# Mutating a minibinder against a GIY-YIG domain-containing protein

The target is a GIY-YIG domain-containing protein from an Actinomycetes bacterium.

Target sequence: MHTRTKKSAPPVRWRVAVVELHGDLPRRHPDLANVKVSLTVKDPARIADHRDDLAPKRVFVDRKDAAKVRDSLIRRLRDRGYTVNGNLEVYSLYVIELESSAAPDHRGYLYVGQTAIDPALRVEQHRTGHWLRGKPAHSRTAHRLFVRRRPDMEPTRVYFSREEGMRAESRLRRRLEARGYRVEGGTERLNEI

Starting binder sequence: MFKVKIYAIKNKGEGYYVIYGKFEETGDTFLEFFEDEKEFEKMFEDILELFKNYEIEIEYIDL

A model of the two together, with the target as the first chain:
């Protein structure tokens, strides 16, 4: 393991993201969506339902500057009639390709899941058969039959409740099954990092 | 042996923490954000255990 301390070279940049929320949320104005305004270090272009028309394009080195812009933006959007929500957990979907020989009557074999952490970390937990604090943090099937992650099959949309994530996961599973795949996952509660 | 580079970023004055990592062989990245130092430390330890069979390069950044 190679380690060092470096105070002057942060690898991340702050942005202010605006994400449109879907579902049965109350609206202040019937014609205007519920939105979430959040600081992020992730590329907004990869966030599903990002409102590029509402979000500033500025990139910030200093989080405090980004926070000032976020707070000003929240106020302005609320003044226009938007319902602006606070912090919400963000869930992503991921797809893992499994050894197709285990599903010979299908187009292929997939595992679909949702996660509140970065999907690359979650997929790695499955790949390695990871155990977290004495409990399995992986699907046995996804571990034993792991081939690779399929980001090409993953929707870029993110979800702001576990319930929404579960519904989206189920929709993705059914869509992939309709394309001829055998699909695992969707209802297991497993440890995550 | 596979390699991963991890940035462990702390800004105690502003109350935020970031773990950013990159898999060397694929170029894939991951990023986790925290406002609680205990949650950051817990995830960082868990990430190091997850990558225990990797060559890990760590860069600590104190803002």

All structures and binding effects described here are computed predictions, not measurements.

## Variant 1: Phe2→Arg

Q: Binder Phe2, in a loop, has no lasting contact with the target. Is the Phe2→Arg variant predicted to bind less or more avidly than the template (the best design so far, here the starting binder)?

A: More avidly, and it becomes the template. Arg2 lies against target Arg127 despite their like charges, while binder Val18 gains contact with target Val12, and binder Phe23 with target Glu124. The benefit may come from this added packing.

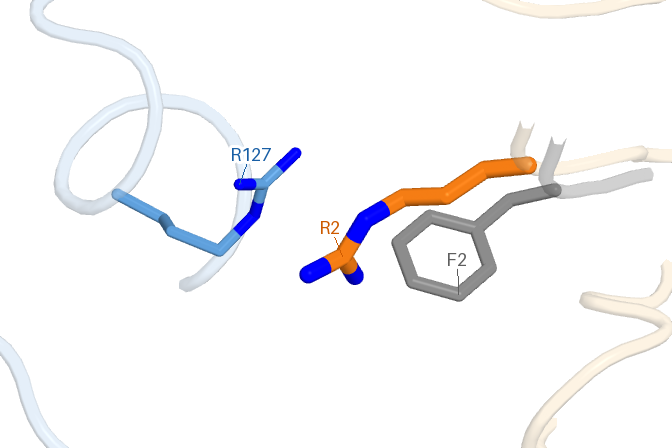
Phe2→Arg beside target Arg127, with the old side chain gray, the new one orange and target residues blue. Dashes in these pictures mark polar contacts in a single prediction; the text goes by what most predictions agree on, which may be fewer bonds.

## Variant 2: Asp46→Leu, Glu59→Lys, Tyr60→Phe

Q: Asp46, in the binder's helix, touches target Leu132 and Ile193 and forms a salt bridge with Arg133. On the binder's fourth strand, Glu59 meets target Lys6, while Tyr60 touches target Thr3 and pairs its backbone with Arg4. With Asp46→Leu, Glu59→Lys and Tyr60→Phe, how would affinity compare?

A: Predicted affinity is lower, so the template stays. Leu46 keeps only target Leu132, Lys59 grazes target Thr3, and Phe60 touches target Arg4 without the backbone hydrogen bond. Losing the salt bridge and loosening the strand pairing are both plausible causes.

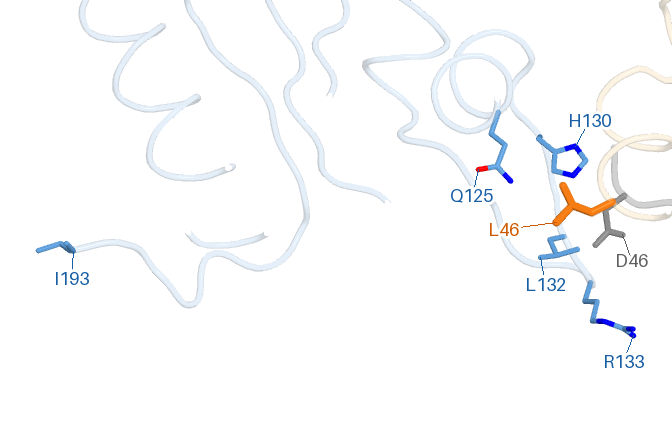
Asp46→Leu with target Gln125, His130, Leu132, Arg133 and Ile193.

## Variant 3: Glu14→Gln, Glu32→Gln

Q: Binder loop residue Glu14 touches target Lys64 and sits near the like-charged Asp62. Glu32, on the binder's third strand, rests against target Ile117 and Leu121 and hydrogen-bonds to the Asp118 backbone. Do Glu14→Gln and Glu32→Gln make a tighter or a looser binder?

A: Looser, by prediction, and the pair is set aside. Gln14 adds hydrogen bonds to target Asp62 and the Arg63 backbone, and Gln32 keeps the old contacts. These local changes do not explain the decline, though binder Val18 loses target Val12 and binder Met43 loses target Ile193.

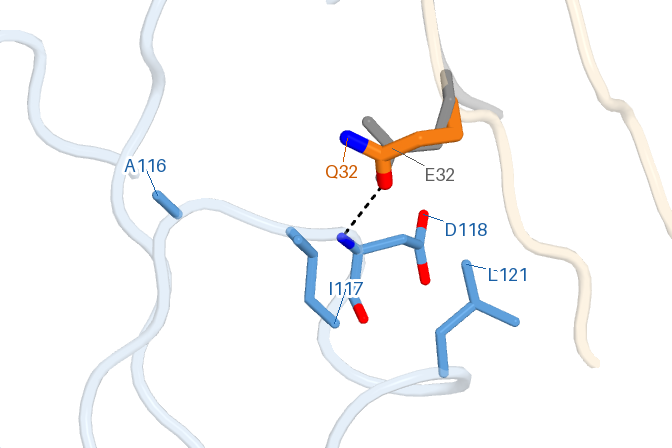
Glu32→Gln with target Ala116, Ile117, Asp118 and Leu121.

## Variant 4: Ile9→Trp, Glu32→Ala, Asp46→Ser

Q: Ile9, on the binder's first strand, just brushes target Pro10. Binder Glu32 lies against target Ile117 and Leu121, and binder Asp46 pairs with target Arg133. Do Ile9→Trp, Glu32→Ala and Asp46→Ser favour binding or disfavour it?

A: They strongly disfavour it in the prediction, and the template stands. The variant cannot be placed reliably on the target, so its contacts are unknown. The shorter side chains probably give up packing and the salt bridge, and the bulky tryptophan may fit poorly.

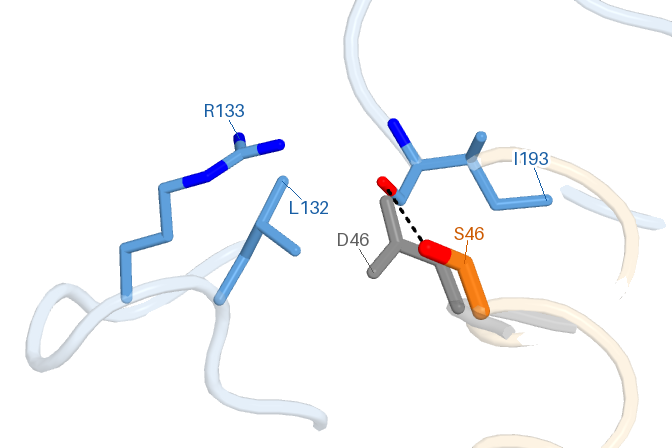
Asp46→Ser with target Leu132, Arg133 and Ile193.

## Variant 5: Lys42→Met, Leu50→Glu

Q: In the binder's helix, Lys42 touches the like-charged target Arg133, and Leu50 nestles among target Glu124, Gln125, His130 and Ile193. Does a variant with Lys42→Met and Leu50→Glu bind less or more avidly than the template?

A: It is predicted to bind far less avidly and is dropped. No dependable bound arrangement emerges. A likely cost is burying a negative charge beside target Glu124, although the mutations are not tested separately.

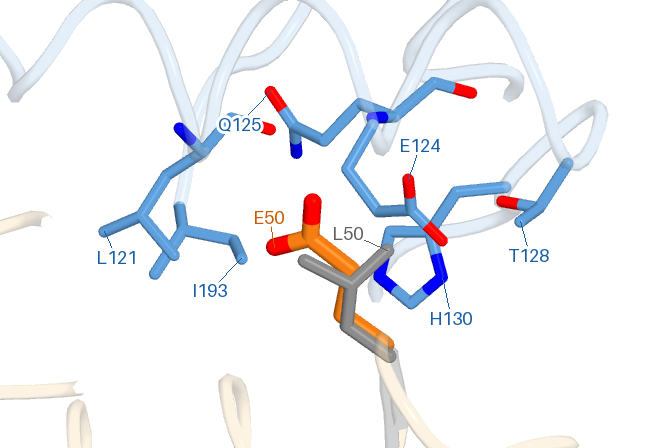
Leu50→Glu, laid onto the template's pose, with target Leu121, Glu124, Gln125, Thr128, His130 and Ile193.

## Variant 6: Arg2→Ile, Asp46→Glu, Ile47→Trp

Q: Binder Arg2 touches target Arg127, binder Asp46 pairs with target Arg133, and its helix neighbour Ile47 meets target Leu121 and Ile193. Imagine the template with Arg2→Ile, Asp46→Glu and Ile47→Trp. How would its affinity compare?

A: Computed affinity is much lower, so none is kept. The modelled complex is too uncertain to show contacts. Tryptophan may overfill the space that isoleucine occupies, but either other mutation could contribute.

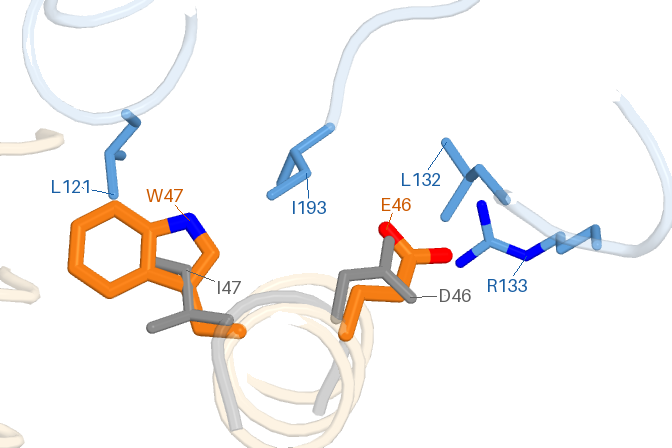
Asp46→Glu and Ile47→Trp, laid onto the template's pose, with target Leu121, Leu132, Arg133 and Ile193.

## Variant 7: Ile61→Val

Q: Ile61, on the binder's fourth strand, only skims target Lys6 and Ser8. Relative to the template, is the Ile61→Val variant a tighter or a looser binder?

A: Neither; predicted affinity roughly matches the template, which stays. Val61 touches target Ala9, while losses elsewhere include the salt bridge from binder Glu57 to target Arg4. Such a lightly engaged side chain can apparently spare a carbon.

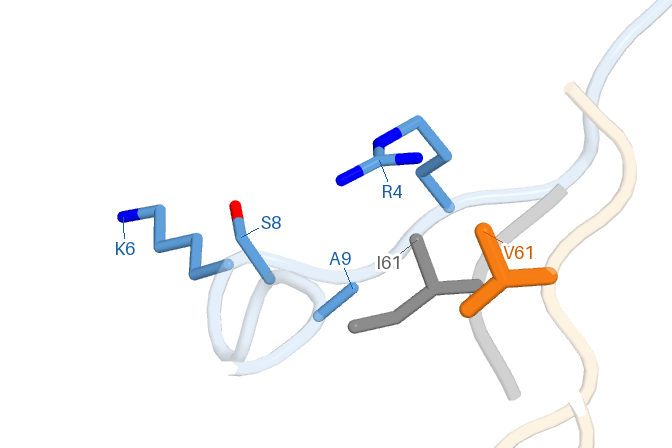
Ile61→Val with target Arg4, Lys6, Ser8 and Ala9.

## Variant 8: Glu14→Gln, Asp28→Glu, Glu57→Asp

Q: Binder Glu14 touches target Lys64 near Asp62. The binder's third-strand Asp28 has no stable partner on the target, and its fourth-strand Glu57 forms a salt bridge with target Arg4. Do Glu14→Gln, Asp28→Glu and Glu57→Asp favour binding or disfavour it?

A: They favour it in the model, and all three enter the template. Gln14 keeps target Lys64 and hydrogen-bonds through its backbone to target Arg63. Glu28 reaches target Ala120 and forms a salt bridge with Arg149, while Asp57 only grazes target His2 and Arg4.

The longer acid at position 28 is a plausible source of the gain. Removing a charge near target Asp62 may also help, but Gln14 appears in the losing variant 3 as well, and no mutation is isolated here.

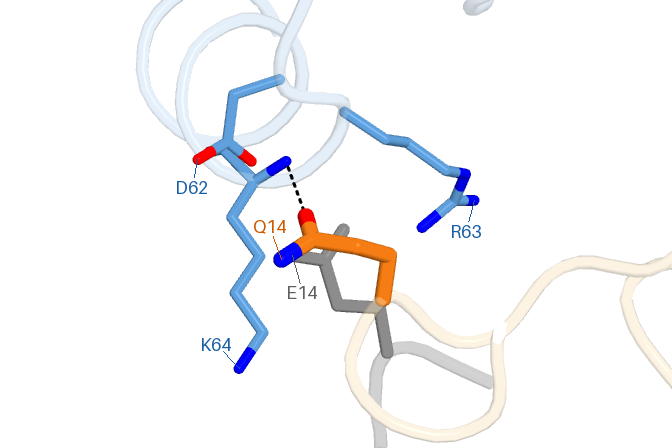
Glu14→Gln with target Asp62, Arg63 and Lys64.

## Variant 9: Phe30→Tyr, Leu31→Glu, Tyr60→Phe

Q: On the binder's third strand, Phe30 covers target Asp118 and Leu121, and Leu31 hydrogen-bonds through its backbone to target Asp118. Binder Tyr60 pairs with target Arg4. With Phe30→Tyr, Leu31→Glu and Tyr60→Phe, does the variant bind less or more avidly?

A: Far less avidly, the prediction says, and the template is unchanged. No trustworthy docking is found. Added polarity, especially a negative charge near target Asp118, may be responsible.

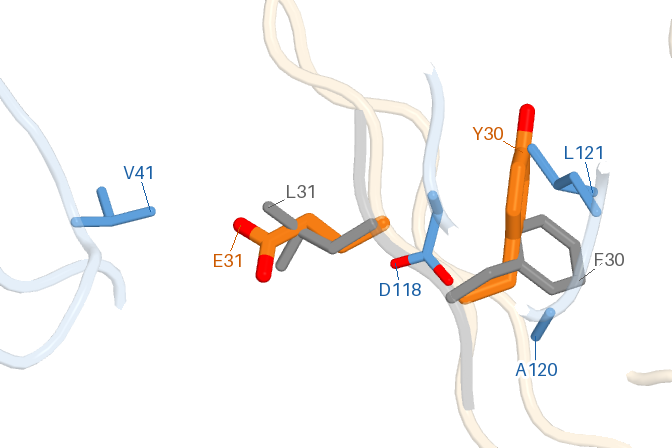
Phe30→Tyr and Leu31→Glu, laid onto the template's pose, with target Val41, Asp118, Ala120 and Leu121.

## Variant 10: Glu28→Asp, Glu32→Gln, Tyr60→Phe

Q: Binder Glu28 engages target Ala120 and Arg149, binder Glu32 meets target Ile117, Asp118 and Leu121, and binder Tyr60 lies along target Thr3 and Arg4. How would affinity compare after Glu28→Asp, Glu32→Gln and Tyr60→Phe?

A: Expected affinity is much lower than the template's, and the variant is discarded. Asp28 and Phe60 both lose stable contact with the target, whereas Gln32 keeps its partners. This suggests that aspartate is too short to reach target Arg149 and that tyrosine helps seat the fourth strand, though their shares are unknown.

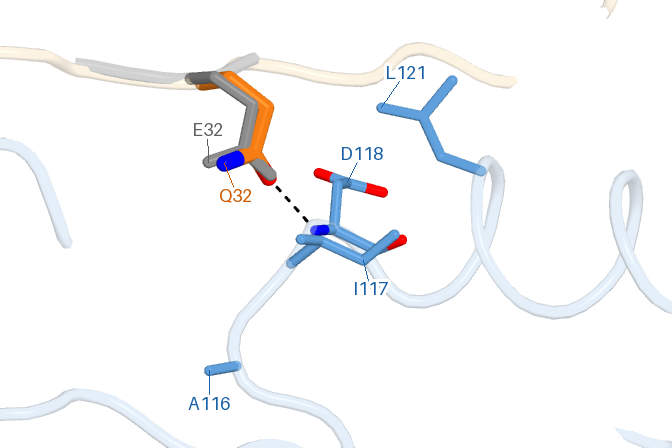
Glu32→Gln with target Ala116, Ile117, Asp118 and Leu121.

## Variant 11: Phe30→Met, Ile47→Ala, Tyr54→Ala

Q: Binder Phe30 and Ile47 both press against target Leu121, and binder loop residue Tyr54 hydrogen-bonds to target Glu124 and Arg127. Is a variant with Phe30→Met, Ile47→Ala and Tyr54→Ala a tighter or a looser binder?

A: Much looser, as computed, so the template holds. Met30 still touches target Asp118 and Leu121, but neither alanine keeps a lasting contact. The lost nonpolar packing and hydrogen bonds probably account for much of the drop.

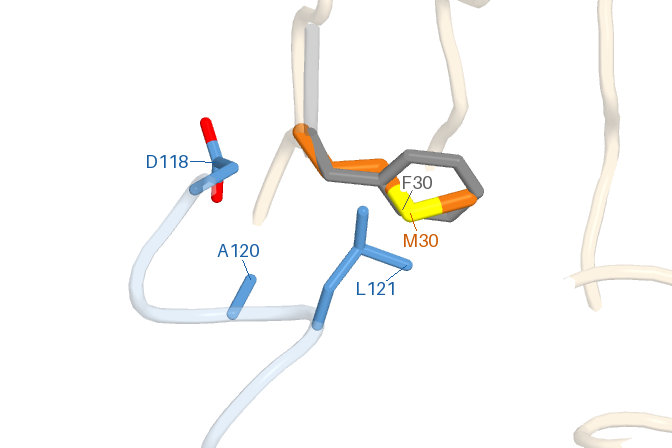
Phe30→Met with target Asp118, Ala120 and Leu121.

## Variant 12: Arg2→Asn, Phe30→Tyr, Glu59→Ile

Q: Binder Arg2 touches target Arg127, and binder Phe30 covers target Asp118 and Leu121. Binder Glu59 meets target Lys6 and forms a salt bridge with Arg4. Do Arg2→Asn, Phe30→Tyr and Glu59→Ile favour binding or disfavour it?

A: They are predicted to disfavour it heavily and are not kept. Asn2 scarcely reaches target Arg127, Tyr30 keeps the same neighbours, and Ile59 retains the packing without the salt bridge. The weakened contacts may add up, and the new hydroxyl could be costly to bury.

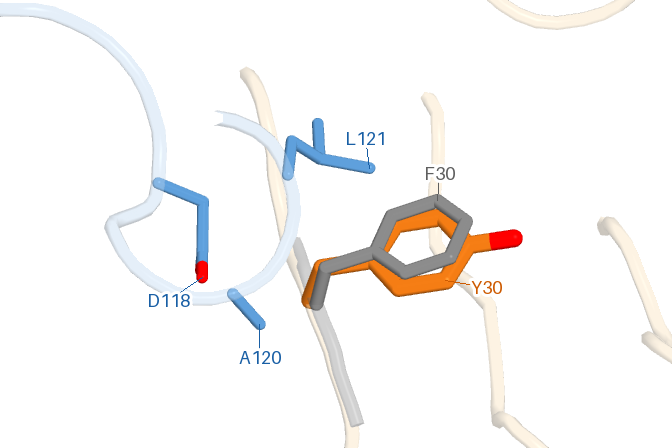
Phe30→Tyr with target Asp118, Ala120 and Leu121.

## Variant 13: Leu50→Thr

Q: Binder Leu50 sits among target Glu124, Gln125, His130 and Ile193. Does the Leu50→Thr variant bind less or more avidly than the template?

A: Far less avidly in the prediction, so leucine stays. Thr50 hydrogen-bonds to target His130 and still touches Glu124 and Gln125, but loses Ile193. Some contacts elsewhere also slip, including binder Glu32 with target Leu121. This lone mutation suggests that the site needs leucine's nonpolar bulk more than a hydrogen bond. Threonine also tends to suit helices less well.

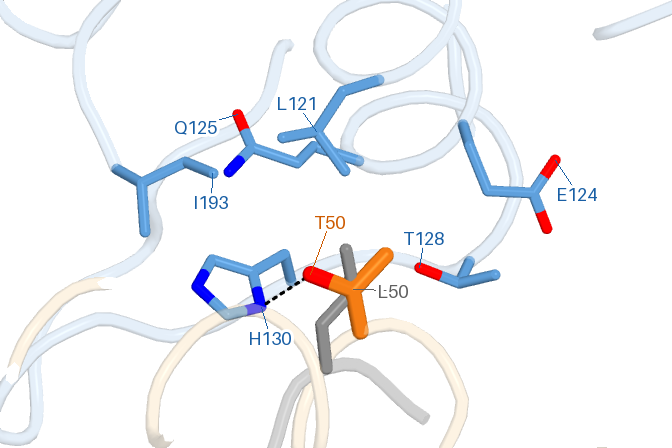
Leu50→Thr with target Leu121, Glu124, Gln125, Thr128, His130 and Ile193.

## Variant 14: Glu32→Gln, Glu49→Asp

Q: Binder Glu32 touches target Ile117 and Leu121 and bonds to the Asp118 backbone. Glu49, in the binder's helix, only brushes target His130. Imagine a version differing only by Glu32→Gln and Glu49→Asp. How would its affinity compare?

A: Predicted affinity is higher, and this becomes the template. Asp49 hydrogen-bonds to target His130, while Gln32 keeps the old contacts and also rests against target Asp118. The shorter acid may be better placed for the histidine. A neutral amide could suit target Asp118, but Gln32 also occurs in the losing variants 3 and 10, so its own effect is unsettled.

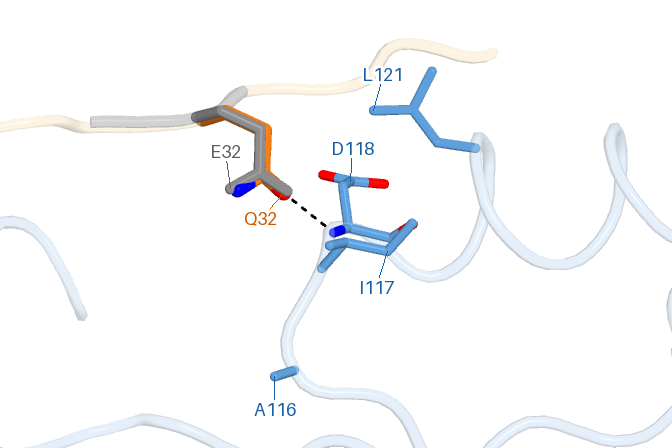
Glu32→Gln with target Ala116, Ile117, Asp118 and Leu121.

## Variant 15: Ile61→Val

Q: Binder Ile61 now rests on target Ser8 and Ala9. Relative to this template, is the Ile61→Val variant tighter or looser?

A: Neither; modelled affinity is about the same, and isoleucine stays. Val61 keeps target Ala9 but not Ser8, which suggests that the latter contact matters little.

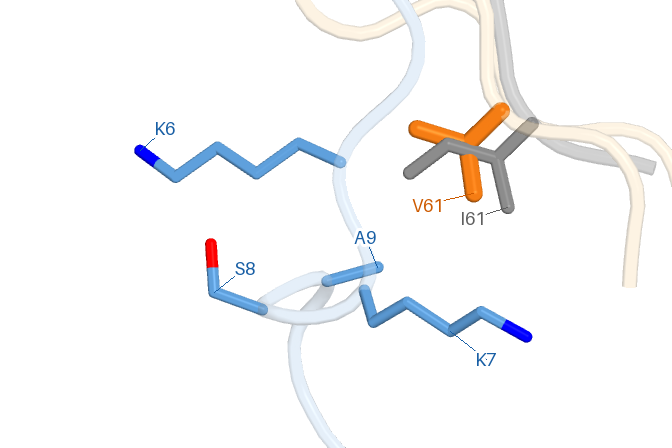
Ile61→Val with target Lys6, Lys7, Ser8 and Ala9.

## Variant 16: Ile61→Val, Asp62→Asn

Q: Binder Ile61 meets target Ser8 and Ala9, and its strand neighbour Asp62 skims target Lys6 and Lys7. Do Ile61→Val and Asp62→Asn favour binding or disfavour it?

A: Neither, it seems from the prediction, and the template is retained. Val61 lightly brushes target Lys6 and Ser8, and Asn62 grazes target Thr5. This end of the strand appears to contribute little through its side chains.

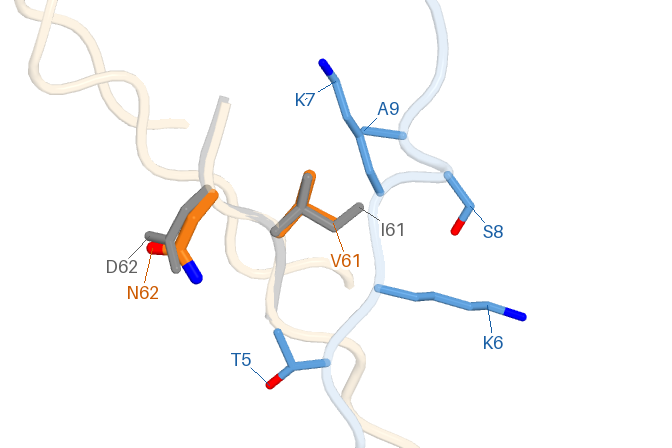
Ile61→Val and Asp62→Asn with target Thr5, Lys6, Lys7, Ser8 and Ala9.

## The resulting design

Variant 14 is the best overall, carrying Phe2→Arg, Glu14→Gln, Asp28→Glu, Glu32→Gln, Glu49→Asp and Glu57→Asp. It is predicted to bind far better than the starting binder, with a confidently modelled interface.

Final binder sequence: MRKVKIYAIKNKGQGYYVIYGKFEETGETFLQFFEDEKEFEKMFEDILDLFKNYEIDIEYIDL

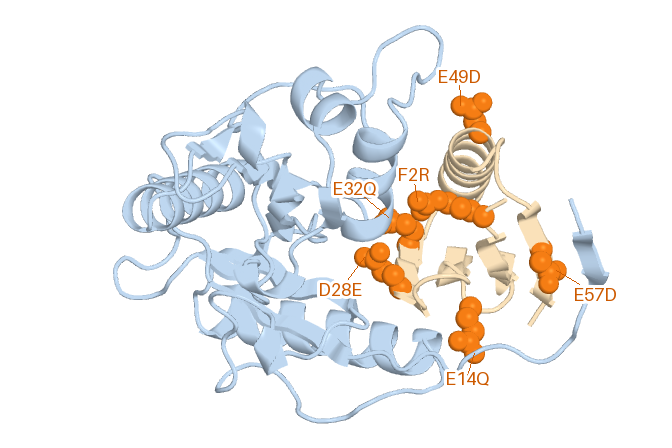
The whole final complex, with the target pale blue, the binder pale orange and side chains that differ from the start as orange spheres.

## What this target wants from a binder

The predictions favour a nonpolar core of binder Phe30, Ile47, Leu50 and Phe51 against the target surface around Leu121, Glu124 and Ile193. The evidence is clearest for Leu50. Phe30 and Ile47 change only alongside other mutations, and Phe51 is untested.

Around that core, they favour polar side chains of suitable length: Glu28 for target Arg149, Asp46 for target Arg133, Asp49 for target His130, and Tyr54 for target Glu124 and Arg127. Arginine is preferred to phenylalanine at binder position 2. Neutral Gln14 and Gln32 sit beside target aspartates in the best design, though their individual value is uncertain.

They also favour backbone pairing between the binder's fourth strand and the target's N-terminal stretch, with binder Glu59 and Tyr60 retained. Binder positions 61 and 62 tolerate conservative changes.

The predictions argue against a polar or charged residue at binder position 50. On the weaker evidence of combined mutations, they also discourage replacing Phe30, Asp46, Tyr54, Glu59 or Tyr60, making position 47 much larger or smaller, shortening Glu28, and placing an acid at position 31.